# Design review: a minibinder for a Sutterellaceae methyltransferase domain-containing protein

The target is a methyltransferase domain-containing protein from Sutterellaceae, possibly a single domain of it.

Target sequence: MKSAKTPPILDPMSGARMFYFDKDHQSVLFGDIRDEDHWMTNYKKLEIHPDEVMDARSIPYPDNSFYLVVLDPPHLIYCGKTSDMAKAYGVLDKKWHEDMRRIFNEAWRVLKPNGTLIFKWADKDVSLAELLYVLPQAPVFGDKKQANNKSGTNRYWLVFFKHEDDKKQNPEEAK

Starting binder sequence: NDDEEFEIKMDELEELINLANIVREVLKIKENSPDANSPEMKKVIKFLQDFLKHIFEEIQDLIEEIEEVDERRRRRRRRQ

Backbone model:
């Protein structure tokens, strides 16, 4: 039996929920394709247990379901599959363009008109410019965080807004 | 060393400030939405408010850490 109550916020790739201060917040539907425990090389336990197992490339919810979507997809291509990083964050396929577009399109599909999508990125393996080339929408604003240490990897927060009249781009009214 | 620790903590502070700014702007958008008073939107607004509060608490803690590191750094330089 499925719950009739759907939280208004979706994170379909929440992982170990490291983004969240309240990892059990009732307003968030925590999704992930994984449901598993990992032992890191430092013997710390990484726990990935979503509220609902889902593939972000095919989100099991109707159009226009959520008021806010948070996307923190895998950002590493050149990473060993058994490494601590792969266990924590997942690995991005070398042919990631199509997968990333599918993930974004699904998040956009389930986002309500006037909804907001927050997209987190790190440019270790894929530059922001290359990412933005792939994404089918442009962010309305964002912020860049300089490298936290000497790694040289920049982090970004990008905000997208789904306008109520995106489908009505005025070219059709010029008829 | 203390100079390197200072730079790392300053970078962390910048990250928290940037995140706080992003959350604030999203919060403004939601508060000005036509459906801001619906039960579901009130939950979103509350989530964002709580998230922002936590970020500010982290910022305050980090500022205190930075001040401690900066004081050690300045004392060491004066003694050289």
């Amino acid at each position: 039996m499925k719950s009739a109550k759907t939280p208004p916020i979706l994170d379909p790739m929440s992982g170990a929920r490291m983004f969240y201060f309240d990892k059990d917040h009732q307003s968030v539907l925590f999704g992930d394709i994984r449901d598993e425990d990992h032992w890191m090389t430092n013997y710390k336990k990484l726990e990935i247990h979503p509220d609902e197992v889902m593939d972000a490339r095919s989100i099991p919810y109707p159009d226009n379901s959520f008021y806010l979507v948070v996307l923190d997809p895998p950002h590493l291509i050149y990473c060993g599959k058994t490494s601590d990083m792969a266990k924590a964050y997942g690995v991005l396929d070398k042919k990631w363009h199509e997968d990333m577009r599918r993930i974004f399109n699904e998040a956009w599909r389930v986002l309500k008109p006037n909804g907001t999508l927050i997209f987190k990125w790190a440019d270790k393996d894929v530059s922001l410019a290359e990412l933005l080339y792939v994404l089918p929408q442009a962010p309305v604003f964002g912020d860049k965080k300089q490298a936290n240490n000497k790694s040289g990897t920049n982090r970004y927060w990008l905000v997208f807004f789904k306008h109520e009249d995106d489908k009505k781009q005025n070219p059709e009214e010029a008829k | 060393n203390d100079d390197e620790e200072f730079e790392i903590k300053m970078d962390e502070l910048e990250e928290l400030i940037n995140l706080a700014n992003i959350v604030r702007e999203v919060l403004k958008i939601k508060e000005n939405s036509p459906d801001a008073n619906s039960p579901e939107m009130k939950k979103v607004i509350k989530f964002l408010q709580d998230f922002l509060k936590h970020i500010f608490e982290e910022i305050q803690d980090l500022i205190e850490e930075i001040e401690e590191v900066d004081e050690r750094r300045r004392r060491r330089r004066r003694r050289q």

Every structure and outcome here is a computed view of the interface, not a laboratory measurement.

## 1. His54→Lys

For the binder carrying His54→Lys, predicted association is on par with the starting design, which remains the reference. On helix 2, lysine lies against target Phe21 as histidine does, suggesting that this contact needs no ring. Binder Glu4 loses its salt bridge to target Lys150 at no apparent cost.

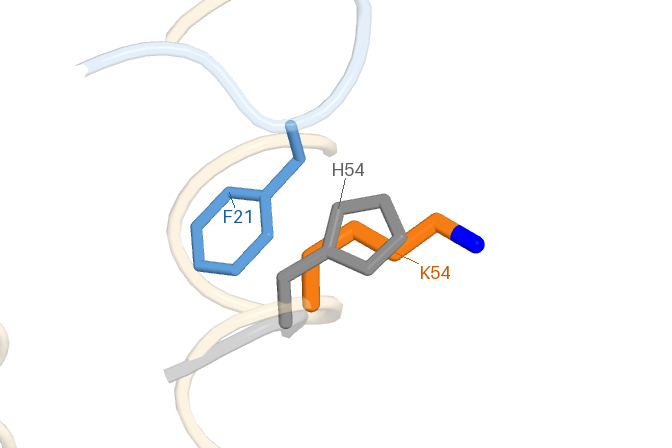
His54→Lys beside target Phe21, with the old side chain gray, the new one orange and the target blue. Only one of the repeated predictions is pictured each time, with dashes for its possible hydrogen bonds; some don't hold up in repeat predictions, and the text doesn't count them.

## 2. Phe51→Tyr

On this prediction, Phe51→Tyr would make binding essentially no different. The helix 2 ring still meets target Phe19 and Phe21, and adds a hydrogen bond to the Phe19 backbone. Binder Asn18 gains one to target Asp143, but binder Ile22 and Val26 shed some hydrophobic packing, which may offset the gains. The edit is dropped.

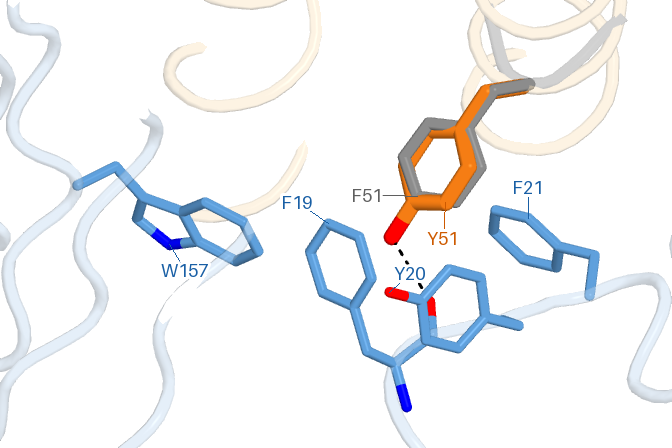
Phe51→Tyr among target Phe19, Tyr20, Phe21 and Trp157.

## 3. Ile29→His, Ser38→Asp and Lys43→Glu

With Ile29→His, Ser38→Asp and Lys43→Glu, the binder is expected to bind more tightly. In its loop, Asp38 packs against and hydrogen-bonds to target Tyr67, which serine only grazes. Nearby binder Asp35 gains hydrogen bonds to target Tyr67 and Asn114.

On helix 2, Glu43 replaces lysine's faint contacts with a salt bridge to target Lys5, a hydrogen bond to Ser27 and packing against Pro8. On helix 1, His29 keeps target Phe161 but loses Phe141. The new polar contacts plausibly explain the gain, though no edit is isolated. All three carry forward into the new reference.

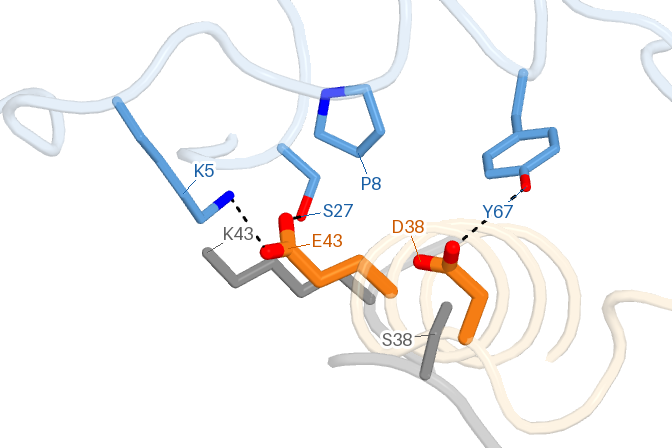
Lys43→Glu and Ser38→Asp with target Lys5, Pro8, Ser27 and Tyr67.

## 4. Glu43→Trp, Phe47→Ile and Glu58→Tyr

Judged against the reference, the modelled hold of the Glu43→Trp, Phe47→Ile and Glu58→Tyr variant is far looser. It cannot be placed reliably on the target, so only the old helix 2 contacts offer clues. Binder Phe47 fills a pocket of target Ile9, Tyr20, His25, Val28 and Leu68, while binder Glu58 rests on target Phe21. Losing the pocket's ring or Glu43's polar bonds could each matter. None of the edits is kept.

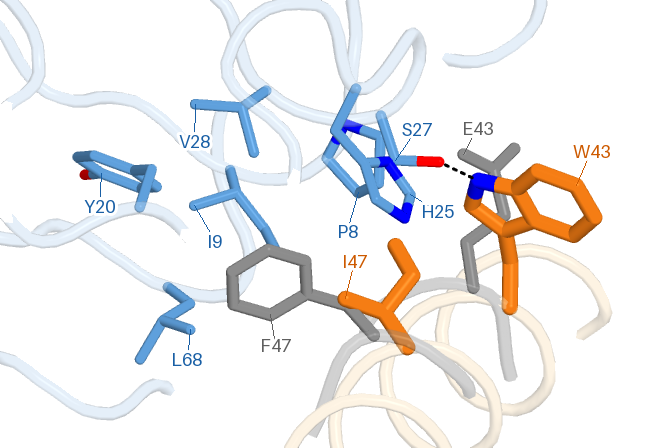
Phe47→Ile and Glu43→Trp with target Pro8, Ile9, Tyr20, His25, Ser27, Val28 and Leu68.

## 5. Ser33→Pro, Asp35→Arg and Phe47→Val

The short version for Ser33→Pro, Asp35→Arg and Phe47→Val: much worse predicted binding. Binder Val47 reaches only target Ile9 and His25, apparently leaving the pocket underfilled. In the binder's loop, Arg35 turns a like-charge approach to target Glu164 into a salt bridge, but forfeits the hydrogen bonds to Tyr67 and Asn114. Binder Pro33 loses a marginal contact with that asparagine. The reference stands.

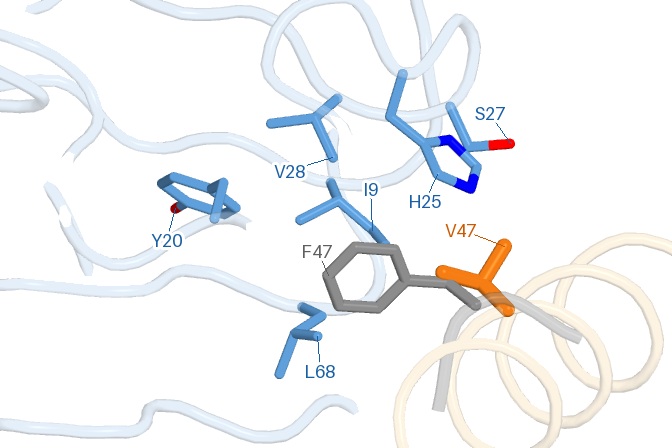
Phe47→Val among target Ile9, Tyr20, His25, Ser27, Val28 and Leu68.

## 6. Asp11→Met

With Asp11→Met, computed association is level with the reference. On helix 1, aspartate skims target Asn148 and Asn149, whereas methionine settles against Asn148. Extra packing on this polar loop seems to be worth little, and Asp11 stays.

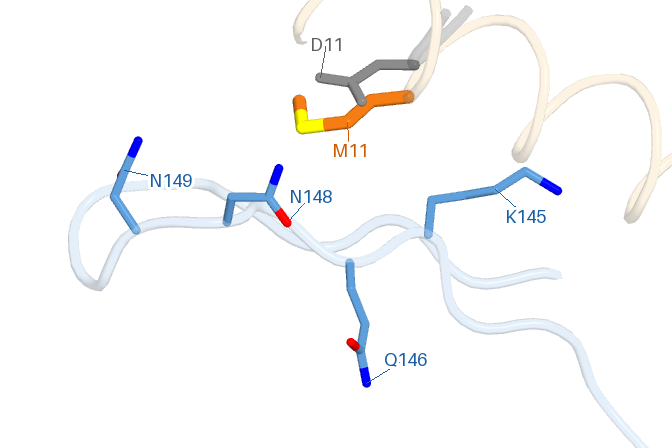
Asp11→Met near target Lys145, Gln146, Asn148 and Asn149.

## 7. Asp11→Tyr

As predicted here, Asp11→Tyr would leave binding about the same. Tyrosine finds no lasting partner in place of aspartate's light touch on target Asn148 and Asn149. Acidic, aliphatic and aromatic side chains fare alike, suggesting that this position is peripheral. The edit is set aside.

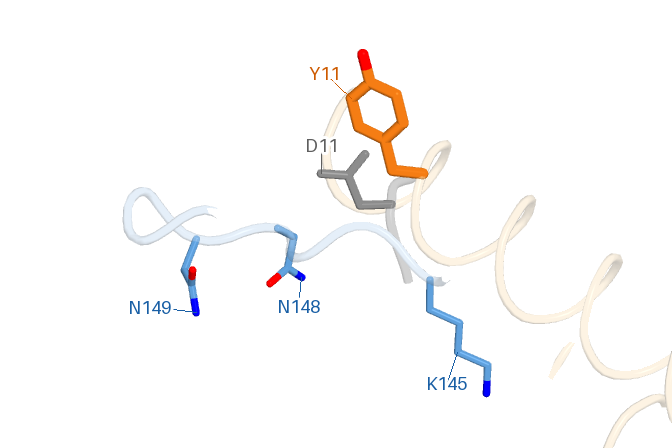
Asp11→Tyr near target Lys145, Asn148 and Asn149.

## 8. Glu14→Asp, Ser33→Ala and Asp38→Tyr

With Glu14→Asp, Ser33→Ala and Asp38→Tyr, the binder is expected to bind less tightly. Binder Tyr38 loses the hydrogen bond to target Tyr67 and scarcely meets it. Binder Asp35, though unedited, also loses its bonds to target Tyr67 and Asn114.

The other changes look minor: Asp14 on helix 1 now brushes target Ala147, and binder Ala33 no longer brushes target Asn114. Disturbed loop contacts are the likeliest cause, though the edits cannot be separated. All are discarded.

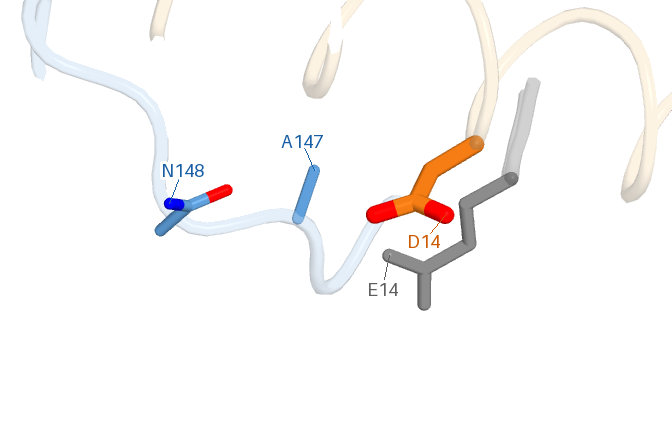
Glu14→Asp beside target Ala147 and Asn148.

## 9. Glu4→Gln, Asp35→Lys and Glu40→Val

Compared with the reference, the Glu4→Gln, Asp35→Lys and Glu40→Val variant has a looser predicted hold. Gln4 on helix 1 gives up the salt bridge to target Lys150. Val40 on helix 2 still sits against target Pro8 and Tyr67 but cannot pair with Lys112. Binder Lys35 trades aspartate's hydrogen bonds for glancing contacts.

Because the Lys150 bridge also disappears in step 1 without penalty, binder positions 35 and 40 are the stronger suspects. The reference is unchanged.

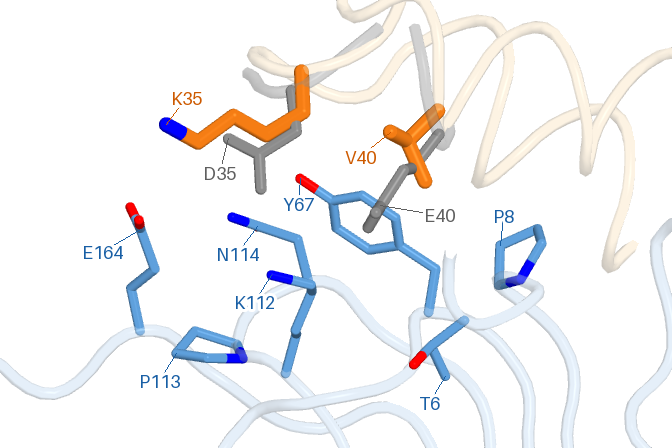
Glu40→Val and Asp35→Lys with target residues including Pro8, Tyr67, Lys112, Asn114 and Glu164.

## 10. Ile22→Arg, Asp35→Pro and Phe47→Ile

In brief, the prediction for Ile22→Arg, Asp35→Pro and Phe47→Ile is far worse binding. No dependable bound arrangement emerges, so explanations are tentative. Arginine brings charge to a helix 1 site that packs against target Asp143 and Trp157, proline cannot supply aspartate's hydrogen bonds, and isoleucine removes the pocket's aromatic ring. Nothing carries forward.

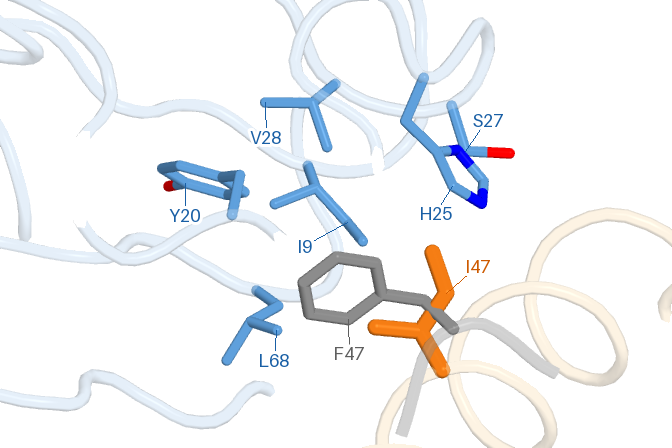
Phe47→Ile with target Ile9, Tyr20, His25, Ser27, Val28 and Leu68.

## 11. Glu58→Ala

For the binder carrying Glu58→Ala, modelled association roughly matches the reference. Shortening this helix 2 side chain removes most of its contact with target Phe21. That contact appears dispensable, perhaps because binder Phe51, His54 and Ile55 also cover the ring. Glu58 is retained.

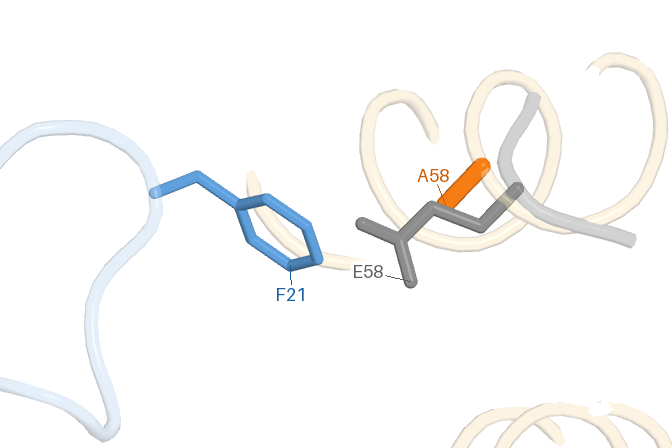
Glu58→Ala beside target Phe21.

## 12. Leu19→Ile

On this prediction, Leu19→Ile would make binding stronger. Both isomers lie against target Trp157 from helix 1, and neighboring binder Asn18 gains packing on target Gln146. Branching closer to the backbone may improve the local fit, but the contacts do not fully explain the gain. This variant becomes the reference.

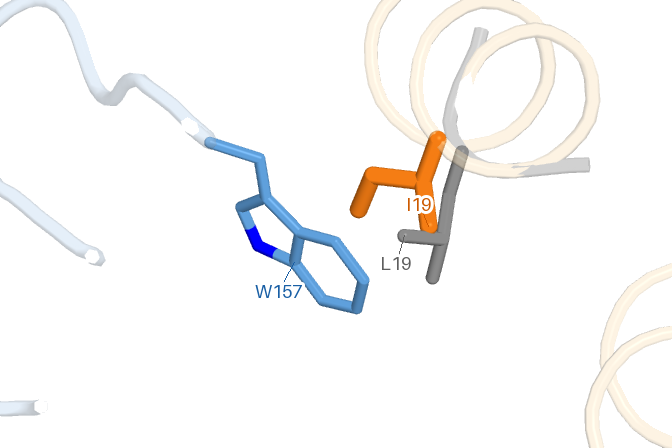
Leu19→Ile beside target Trp157.

## 13. Phe51→Tyr

With Phe51→Tyr, now alongside Ile19, the binder is expected to bind about as tightly as the reference. Tyrosine keeps the packing against target Phe19, Phe21 and Trp157 and again hydrogen-bonds to the Phe19 backbone, while binder Asn18 slips off target Gln146. Here and in step 2, the bond may merely repay the cost of taking a hydroxyl out of water. Phe51 stays.

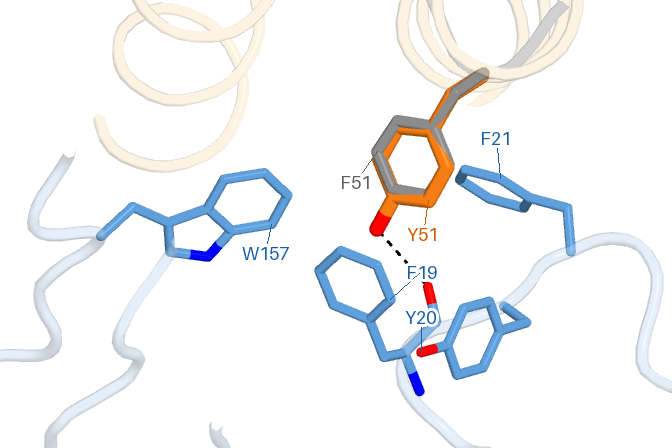
Phe51→Tyr with target Phe19, Tyr20, Phe21 and Trp157.

## 14. Phe47→Tyr, Phe51→Met and Ile55→Val

Judged against the reference, the computed hold of the Phe47→Tyr, Phe51→Met and Ile55→Val variant is neither firmer nor looser. Binder Tyr47 keeps target Ile9, His25 and Val28, exchanging Tyr20 and Leu68 for Phe21. Binder Met51 keeps target Phe21 and Trp157 but loses Phe19. Binder Val55 and Glu58 let go of target Phe21 as binder Asp50 picks it up.

Retaining a ring at position 47 may be why this variant fares better than those with isoleucine or valine there. The edits are not adopted.

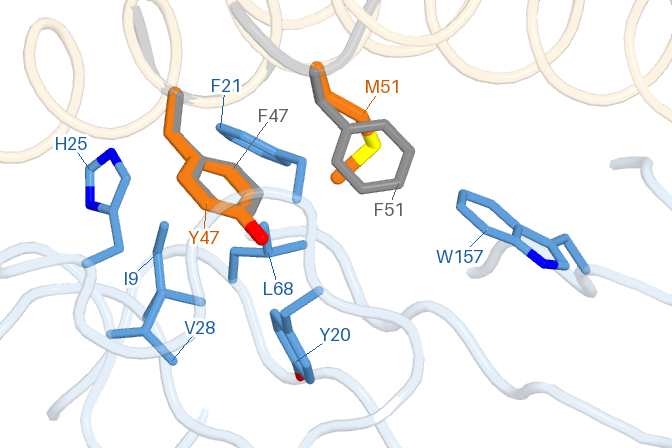
Phe47→Tyr and Phe51→Met among target Ile9, Tyr20, Phe21, His25, Val28, Leu68 and Trp157.

## 15. Asn18→Glu

The short version for Asn18→Glu: likely no change in predicted binding. On helix 1, asparagine rests against target Gln146, while glutamate hardly reaches it and forms no salt bridge. The contact seems to contribute little, and the reference stands.

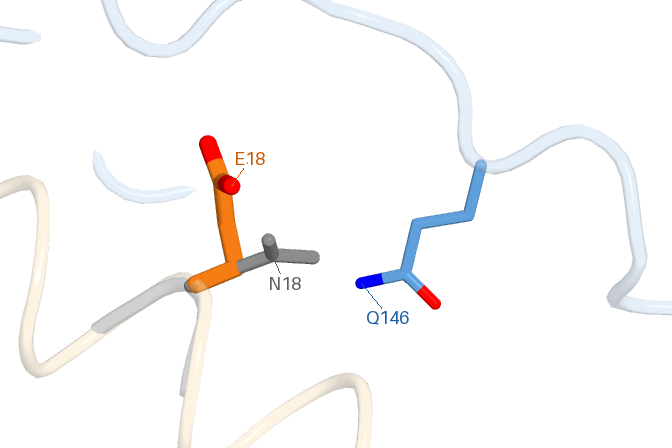
Asn18→Glu beside target Gln146.

## The resulting design

The best design overall comes from step 12 and carries Leu19→Ile, Ile29→His, Ser38→Asp and Lys43→Glu. It is predicted to bind better than the start, with a confidently modelled interface.

Final binder sequence: NDDEEFEIKMDELEELINIANIVREVLKHKENSPDANDPEMKEVIKFLQDFLKHIFEEIQDLIEEIEEVDERRRRRRRRQ

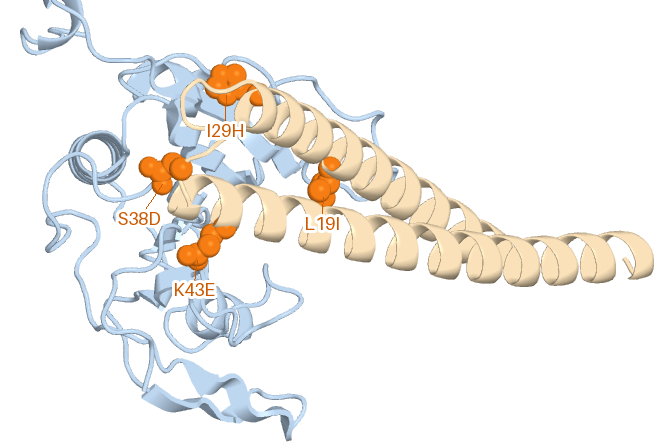
The final complex, with the target pale blue, the binder pale orange and side chains that differ from the start as orange spheres.

## What this target wants

The predictions favor two helices with hydrophobic faces, joined by a hydrogen-bonding loop. On binder helix 1, isoleucine is preferred to leucine at position 19, against target Trp157. Binder Ile22 and Val26 extend the nonpolar face and Lys30 hydrogen-bonds to target Asn114 and Thr116, though none is tested alone. On helix 2, the favored pattern is an aromatic ring at 47 for the pocket around target Ile9 and Val28, and a large, mostly nonpolar residue at 51.

Acidic side chains are favored at binder positions 35 and 38, around target Tyr67 and Asn114, and at 40 and 43, facing target Lys112 and Ser27. Binder positions 11, 18, 54 and 58 tolerate the single edits tried but gain nothing.

The predictions argue against smaller aliphatic residues at binder position 47 and against disrupting the loop's hydrogen bonds, even for a salt bridge to target Glu164. These cautions and the acidic preferences rest on combined edits, so each residue's share remains an inference.